The target is a twin-arginine translocation signal domain-containing protein from the PVC group.

Target sequence: MHPPARSFLTRRRFLARTAMVAGACALPGMPGQPTVCLGNIRPFGRKLRDRLWMWGHDAGSLKNSFGIGSQGGDILPGAAIKYMGIPNVCMVRFTGTPRPPFEDYARQFAHARRLTWSFVDGDSGHTTEQKKQLALGLAAKLPNLVGLDMDDFFLGNAVPKTEGGEAPAHLSVEQVRQIQQELANRKRRLELSLVLYSHQLHPAIQRHLENVDVVYFWTWQARDLSALERNFAAYRKINPTGRTRLGIYMWDFGAGQPISTEAMEHQCRLGWQWLSQGQIEGLIFHCTPLCDMNLAVVEWSRKWIARHASDRVGG

Starting minibinder: DLPFEIYYEEPREAQDEIEELEASGDKSEEVEKKLEELQAMKNKMDKLLFLYKGGEIDLEEFLKLFKE

Computed backbone of the complex, before any changes:
């Protein structure tokens, strides 16, 4: 086992790395030859650009919501990632849109390097099992669909109702374990990810986190961004080695306005630092409908991405 | 038992009605008042959802305030 030079990524569930691990961690579409993991380097994650994701929501889904008006917000997620220079996208149907079937809609992601798709989301017209099966059907047709997402996964502050109980969540620990196993047993393995908010750091969440492949770590309230470093350290006490992507908000949903350029720079600076240290594997910019709203923070982000796109992370 | 899924439906329905009214081209005083009412309801739901997702109110409080 090769410890990473500067990263704490050597022991995943089975040989995974961020910095992918050997064995079951063969890249999608590379059958036949598992190899021993050779340290902390992921095959296509060495430049900043390769580590960038966009949080995708359907066109129009934020209109007249959270201080967003009716002008703009019509950009489709596939166009938004092109605009931002971001190769990876999480497609999250938080309003239940697009409605199934997804195949025609998902053609916009043909140019995306990696795609994930939600099955825990705001679609109240389908059960979680139905949404999972719909996402799996899409994955069978899209070789770049690499994982499934569980949005807003923990309830409240994630504090168990009874001493020693499970963290209140959309699914039980056993359900998450079974789903991860199901995804891992496919001919082409799919990864399971969940959203974790910085106010949900009760120790009981560890049992759920042990059974996912990636944690998306978010700070929901903009006023808590000054504590981002402290909260990430607290998260790592609960989840010392778990693969993690950092959520970066461009909108202040509490105040109904764009995040300040200063707060945006703060998030990007810490994100860059943690990528360089191997503490996280990616950044997720929230969110695609903002990209046609002529926001200073979006343009600052686009410029920052372009400036650093070819810079090596961890090097 | 996933209450947050339920809470998107009413704001979504309000948004659909806003879009239908705006597409109609009807500029009457009655339509403008209805648009203002729909937007006010969405603003209330946005605040409740923000508080709920932030852990500042629990599910029981959210449901109580949602029904008001």
């Amino acid at each position: 086992m090769h410890p990473p030079a500067r990263s704490f990524l050597t022991r995943r569930r089975f040989l995974a790395r961020t910095a992918m691990v050997a064995g079951a961690c063969a890249l999608p579409g590379m059958p036949g030859q598992p190899t021993v993991c050779l340290g902390n380097i992921r095959p296509f994650g060495r430049k900043l650009r390769d580590r960038l994701w966009m949080w995708g929501h359907d066109a129009g889904s934020l209109k007249n919501s959270f201080g967003i008006g009716s002008q703009g917000g019509d950009i489709l997620p596939g166009a938004a990632i092109k605009y931002m220079g971001i190769p990876n996208v999480c497609m999250v149907r938080f309003t239940g849109t697009p409605r199934p079937p997804f195949e025609d809609y998902a053609r916009q992601f043909a140019h995306a390097r990696r795609l994930t798709w939600s099955f825990v989301d705001g679609d109240s017209g389908h059960t979680t099992e139905q949404k999972k099966q719909l996402a799996l059907g899409l994955a069978a047709k899209l070789p770049n669909l690499v994982g499934l997402d569980m949005d807003d996964f923990f309830l409240g502050n994630a504090v168990p109702k009874t001493e020693g109980g499970e963290a209140p969540a959309h699914l039980s620990v056993e359900q998450v374990r079974q789903i991860q196993q199901e995804l891992a047993n496919r001919k082409r393995r799919l990864e399971l990810s969940l959203v974790l908010y910085s106010h949900q750091l009760h120790p009981a969440i560890q049992r759920h986190l042990e059974n996912v492949d990636v944690v998306y770590f978010w700070t929901w309230q903009a006023r808590d961004l000054s504590a981002l470093e402290r909260n990430f350290a607290a998260y790592r006490k609960i989840n010392p080695t778990g693969r993690t992507r950092l959520g970066i908000y461009m909108w202040d949903f509490g105040a109904g306005q764009p995040i300040s350029t200063e707060a945006m720079e703060h998030q990007c600076r810490l994100g860059w630092q943690w990528l360089s240290q191997g503490q996280i594997e990616g950044l997720i910019f929230h969110c695609t409908p903002l990209c046609d709203m002529n926001l200073a923070v979006v343009e600052w982000s686009r410029k920052w991405i372009a400036r650093h796109a070819s810079d090596r992370v961890g090097g | 038992d996933l209450p947050f899924e339920i809470y998107y439906e009413e704001p979504r329905e309000a948004q659909d009605e806003i879009e239908e009214l705006e597409a109609s081209g009807d500029k009457s005083e009655e339509v403008e008042k209805k648009l203002e009412e729909l937007q006010a309801m969405k603003n209330k739901m946005d605040k409740l959802l923000f508080l709920y997702k932030g852990g500042e109110i629990d599910l029981e409080e959210f449901l109580k305030l949602f029904k008001e």

All structures and binding outcomes here are computed predictions, and none is measured in the lab.

Problem: Rate Leu2Gly + Glu5Tyr + Lys42Arg for predicted binding: helps, hurts, or neutral?

Solution: Hurts, so the starting design remains the template, the best design so far. In binder helix 1, Gly2 loses leucine's contact with target His170, and Tyr5 cannot replace glutamate's salt bridge to target Lys131. In helix 2, Arg42 merely rests against target Ser65, giving up lysine's hydrogen bonds to the Lys63–Ser65 loop.

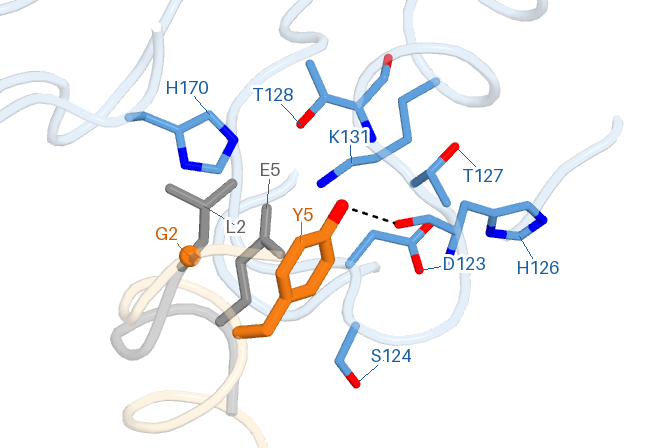
Glu5Tyr and Leu2Gly near target Ser124, Lys131 and His170, with old side chains gray, new ones orange and target residues blue. Throughout, dashed lines are the polar contacts of just the one model drawn; the text follows the consensus of the predictions, so the two can differ.

Problem: Does Leu2Phe + Asp46Ala + Lys53Arg improve predicted recognition of the target?

Solution: No, it worsens sharply, and the binder shifts position. Phe2 misses target His170. In helix 2, Ala46 cannot hydrogen-bond to the target's Phe66 backbone as aspartate does. Arg53 keeps the salt bridge to target Asp152 but loses Tyr197, perhaps because its broader tip fits less well.

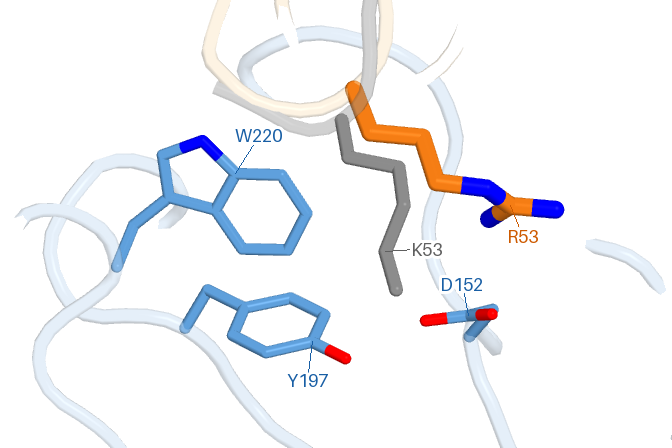
Lys53Arg beside target Asp152, Tyr197 and Trp220.

Problem: Is Leu2Thr + Lys42Asn + Asp46Val likely to harm binding?

Solution: Yes, it is predicted to be very harmful. The candidate has no reliable placement, so its contacts cannot be read. Removing the Lys42 and Asp46 side chains may loosen its hold on the target's Lys63–Phe66 loop.

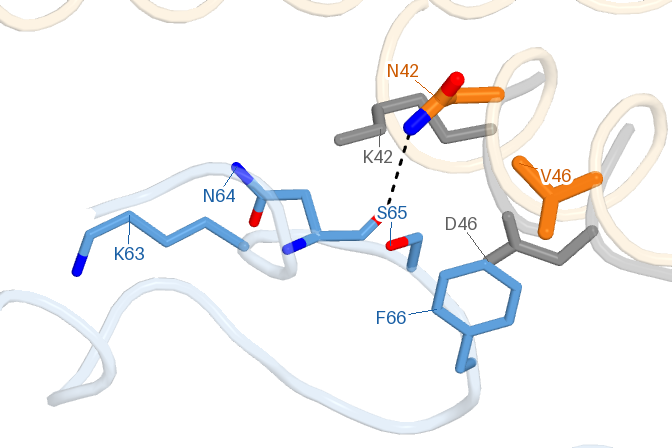
Asp46Val and Lys42Asn beside target Lys63 through Phe66.

Problem: What is the predicted verdict on Glu5Gln + Gln15Glu + Gln39Lys: help, hindrance, or neither?

Solution: A major hindrance. Uncharged Gln5 loses the salt bridge to target Lys131. Glu15, in helix 1, still hydrogen-bonds to target Asn64, but Lys39, in helix 2, drops glutamine's bond to that residue's backbone. Binder Gly54 and Gly55 also lose their backbone bonds to the target.

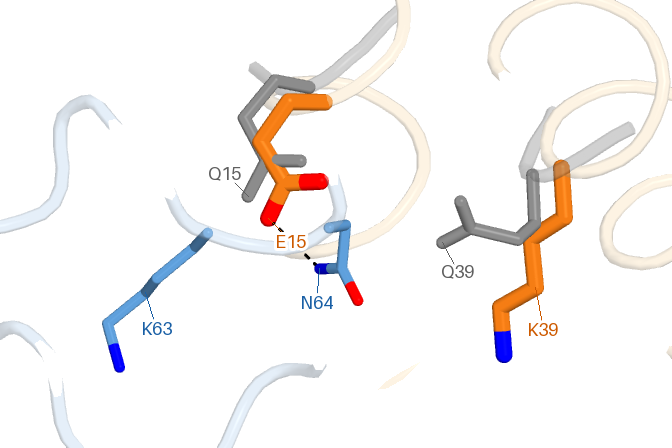
Gln15Glu and Gln39Lys near target Lys63 and Asn64.

Problem: Rate Asn43Gln + Asp46Ser + Phe50Tyr for predicted binding: helps, hurts, or neutral?

Solution: Helps, and this candidate becomes the template. All three mutations lie in helix 2. Where Asn43 makes no lasting contact, the longer Gln43 hydrogen-bonds to the target backbone at Asn64, Phe66, Gly67 and Ile68. Ser46 preserves the bond to Phe66, while Tyr50 keeps its ring against target Trp220 and Phe253 and also touches Phe66. Glutamine's reach is a plausible explanation, though no mutation is tested alone.

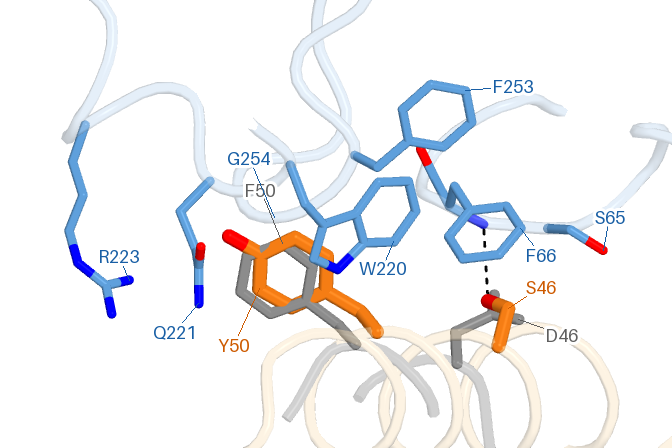
Phe50Tyr and Asp46Ser among target Ser65, Phe66, Trp220 and Phe253.

Problem: Does Tyr8Arg + Glu22Ile + Glu56Ala improve predicted recognition of the target?

Solution: No, it worsens. In helix 1, Arg8 gains hydrogen bonds to target Thr95 and Ser124 but gives up tyrosine's packing against Phe94 and Gly122. Ile22 loses only a faint touch on target Ser70. Ala56, in the loop after helix 2, removes a salt bridge to target Arg223.

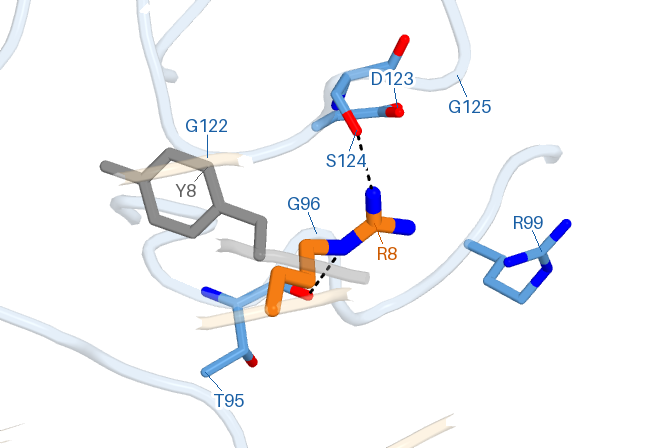
Tyr8Arg near target Thr95, Gly122 and Ser124.

Problem: Is Glu9Thr + Lys34Arg + Lys42Met likely to harm binding?

Solution: No, it is predicted to be about neutral, and the template stays. Thr9, in helix 1, keeps glutamate's hydrogen bond to target Ser124, and helix 2 position 34 has no stable contact either way. Met42 loses the bond to target Lys63 but still lies against Asn64, suggesting that a long, flexible chain can stand in for lysine.

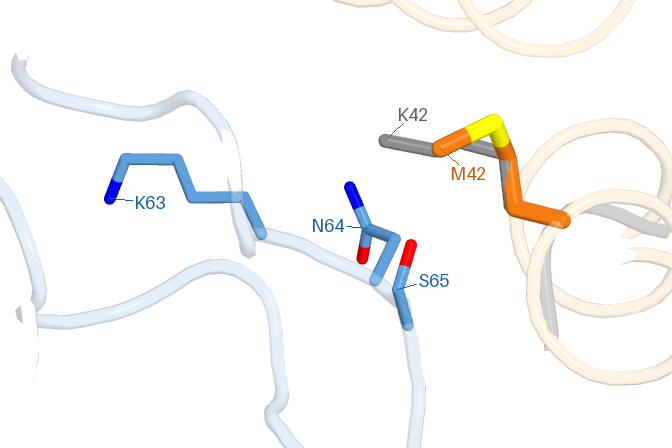
Lys42Met beside target Lys63, Asn64 and Ser65.

Problem: What is the predicted verdict on Tyr7Arg + Lys42Leu + Ser46Leu: help, hindrance, or neither?

Solution: A major hindrance. Arg7, in helix 1, makes a new contact with target Ser124, but the leucines forfeit hydrogen bonds to the target's Lys63 and Phe66 backbone. Binder Gln39 and Gln43 lose contacts with the same loop, so branched bulk may be crowding it.

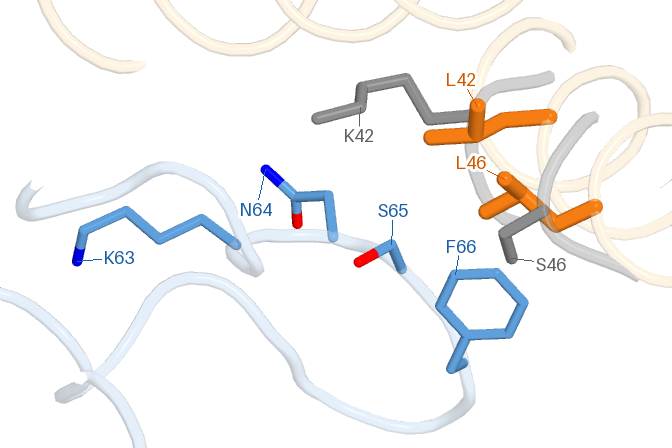
Ser46Leu and Lys42Leu along target Lys63 through Phe66.

Problem: Rate Gln15Asn + Leu49Tyr + Tyr50Phe for predicted binding: helps, hurts, or neutral?

Solution: Hurts. The shorter Asn15 no longer reaches target Asn64. In helix 2, Tyr49 trades leucine's hydrophobic contact with target Phe66 and Phe94 for a hydrogen bond to Asp152. Phe50 stays against target Trp220 but loses Phe66.

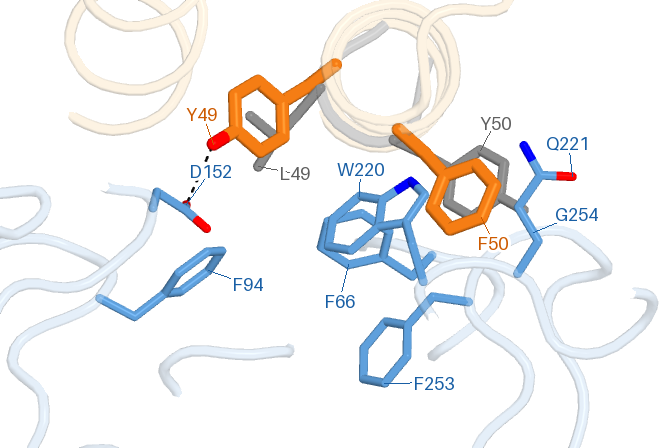
Tyr50Phe and Leu49Tyr among target Phe66, Phe94, Asp152 and Trp220.

Problem: Does Phe4Ser + Gln15Tyr + Ser46Leu improve predicted recognition of the target?

Solution: No, it worsens greatly, and the binder moves. In helix 1, little Ser4 loses the ring's contact with target His170, while Tyr15 leaves target Asn64 for Thr95. Leu46 touches target Phe94 but again lacks the bond to Phe66, adding to the suspicion that it is too large.

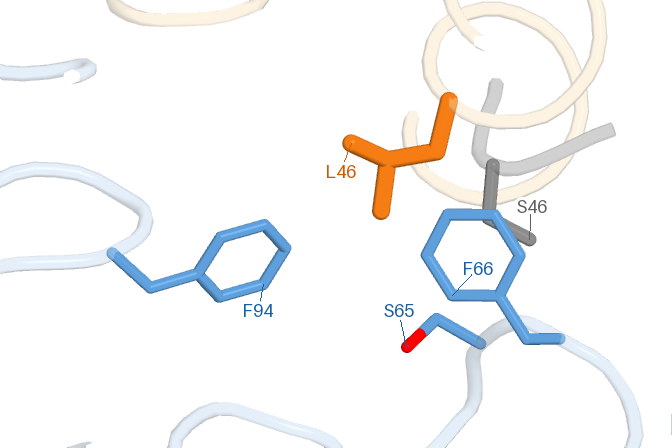
Ser46Leu beside target Ser65, Phe66 and Phe94.

Problem: Is Arg12Asn + Ser46Ala + Lys47Ile likely to harm binding?

Solution: No, the prediction barely changes, and the template stays. In helix 1, Asn12 removes a positive charge near target Arg99 and bonds to the Thr95 backbone. Ile47, in helix 2, loses only a glancing contact with target Gly254. Ala46 fits against target Ser65 and Phe66 without hydrogen bonding, so small size may matter more than the hydroxyl.

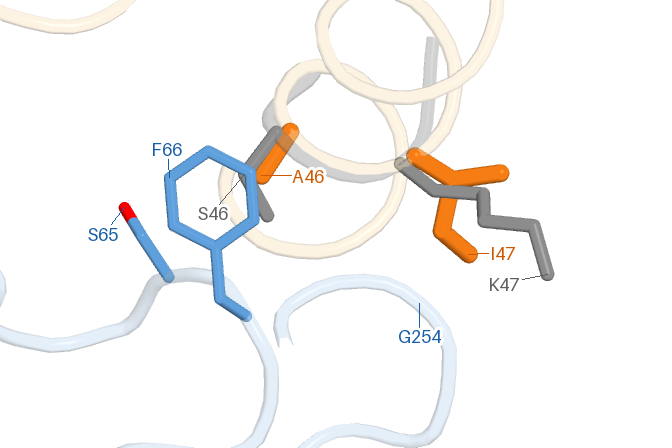
Ser46Ala and Lys47Ile near target Ser65, Phe66 and Gly254.

Problem: What is the predicted verdict on Lys42Gln + Tyr50Val + Glu56Gln: help, hindrance, or neither?

Solution: A major hindrance. Val50 keeps the backbone bond to target Trp220 but loses Gln221, Phe253 and Gly254, a surface that probably needs a broad ring. Gln42 moves its hydrogen bond from target Lys63 to Asn64, and Gln56 swaps the salt bridge with target Arg223 for a bond to Gln221.

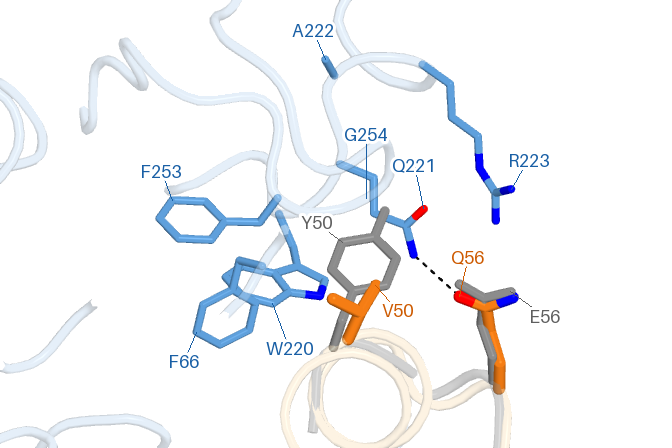
Tyr50Val and Glu56Gln near target Trp220, Gln221, Arg223 and Phe253.

Problem: Rate Tyr7Trp + Tyr8Met + Glu56Asp for predicted binding: helps, hurts, or neutral?

Solution: Neutral, leaving the template unchanged. Trp7, like tyrosine, makes no persistent contact. Met8 covers the same target residues as Tyr8 (Phe94, Thr95 and Gly122), suggesting that hydrophobic bulk suffices. The shorter Asp56 only grazes target Arg223, so that salt bridge seems dispensable here.

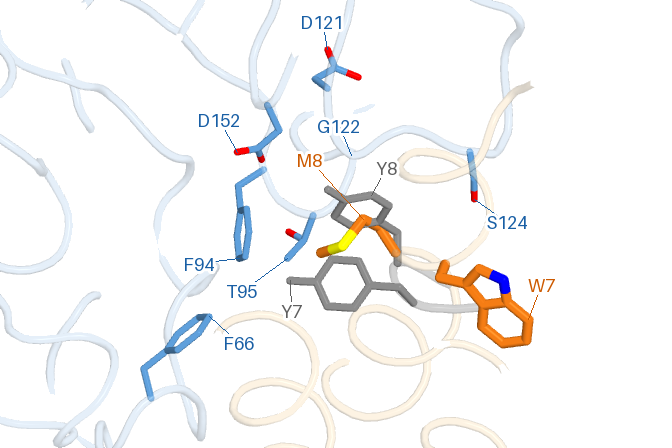
Tyr8Met and Tyr7Trp near target Phe94, Thr95 and Gly122.

Problem: Does Phe4Tyr + Gln15Arg + Met41Phe improve predicted recognition of the target?

Solution: Yes, it improves, and this candidate becomes the template. Tyr4 leaves target His170 to settle against Asp152 and Leu155. Arg15 exchanges glutamine's bond to target Asn64 for one to the Ala59 backbone and lies against Gly60, a job suited to a long hydrogen-bond donor. Position 41, in helix 2, has no stable contact before or after. Binder Asp1 also gains target Leu155, and Lys53 regains Tyr197. The credit cannot be divided among the mutations.

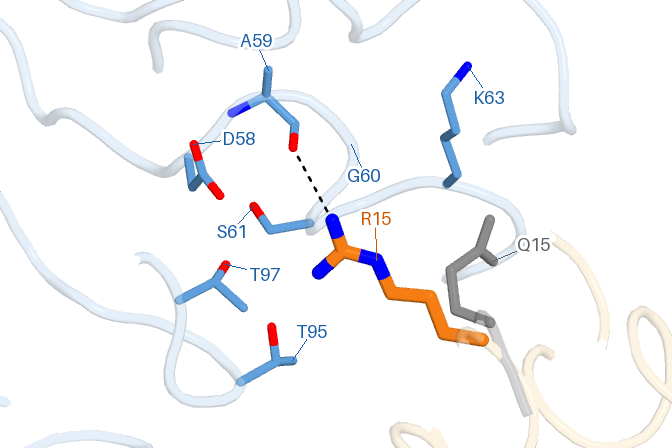
Gln15Arg near target Ala59, Gly60 and Lys63.

Problem: Is Asp1Arg + Gln39Phe + Tyr50Thr likely to harm binding?

Solution: Yes, severe harm is predicted. Arg1, at the binder's N-terminus, loses target Leu155, while Phe39 touches Asn64 as glutamine does. Thr50 keeps the backbone bond to target Trp220 but, like valine, falls short of Phe253, again suggesting that a ring is needed.

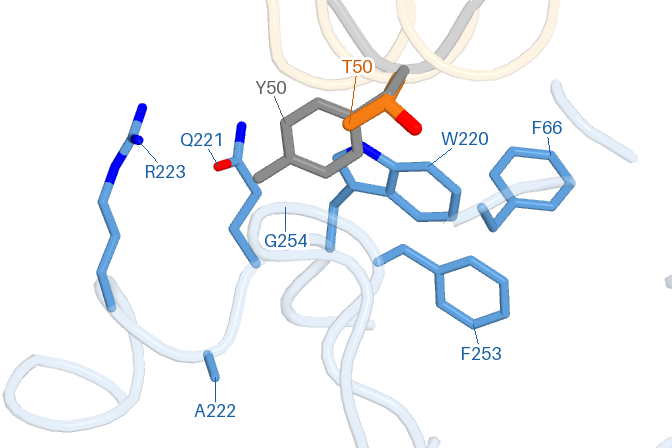
Tyr50Thr near target Trp220, Phe253 and Gly254.

Problem: What is the predicted verdict on Tyr4Phe + Lys42Phe + Ser46Asp: help, hindrance, or neither?

Solution: A major hindrance, with the binder repositioned. Phe4 moves from target Asp152 and Leu155 to Phe94, and rigid Phe42 loses lysine's hold on target Lys63 and Asn64. Asp46 keeps serine's contacts, so they reveal no cost at that position.

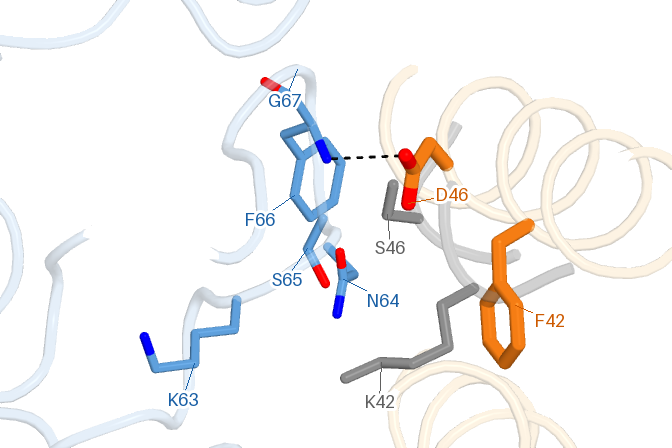
Ser46Asp and Lys42Phe along target Lys63 through Gly67.

Problem: Rate Tyr4Phe + Arg15Gln + Gln43Asn for predicted binding: helps, hurts, or neutral?

Solution: Hurts. Phe4 returns to target His170 and Gln15 to Asn64, abandoning the contacts of Tyr4 and Arg15. Asn43 keeps its backbone bond with target Asn64 but loses those to Phe66, Gly67 and Ile68, probably because it is one carbon shorter.

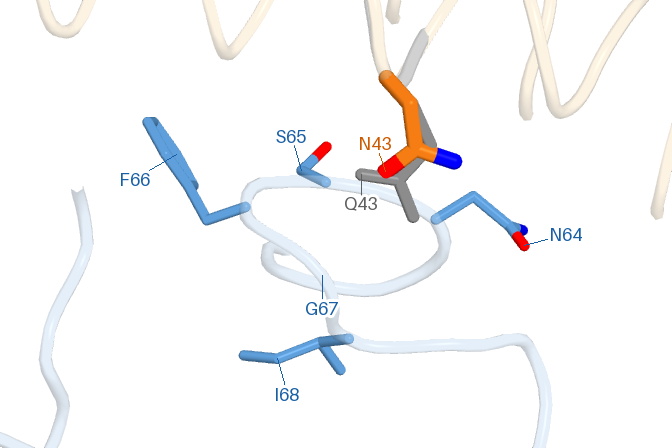
Gln43Asn beside target Asn64 through Ile68.

The best design carries Asn43Gln + Asp46Ser + Phe50Tyr and Phe4Tyr + Gln15Arg + Met41Phe, and is predicted to bind far better than the start.

Final sequence: DLPYEIYYEEPREARDEIEELEASGDKSEEVEKKLEELQAFKQKMSKLLYLYKGGEIDLEEFLKLFKE

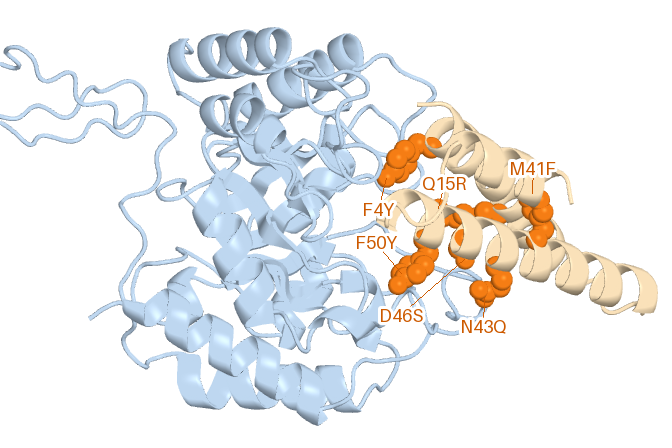
The final complex, with the target pale blue, the binder pale orange and side chains that differ from the start as orange spheres.

Because mutations come in groups, each position's preference is an inference. Along the target's Lys63–Ile68 loop, the predictions favor glutamine at binder position 43 to reach the backbone, a small residue such as serine at 46, and lysine or methionine at 42. Further along helix 2, they favor Leu49 against target Phe94, an aromatic ring at 50 against Trp220 and Phe253, and Lys53 at Asp152 and Tyr197. Binder Gly54 and Gly55 add backbone bonds to target Gln221 and Asn157.

In helix 1, the predictions favor Tyr4 against target Asp152 and Leu155, tyrosine or methionine at 8 over Phe94 and Gly122, and Arg15 reaching the Ala59 backbone. They weigh against leucine or valine at 46, valine or threonine at 50, and short, branched or aromatic replacements at 42.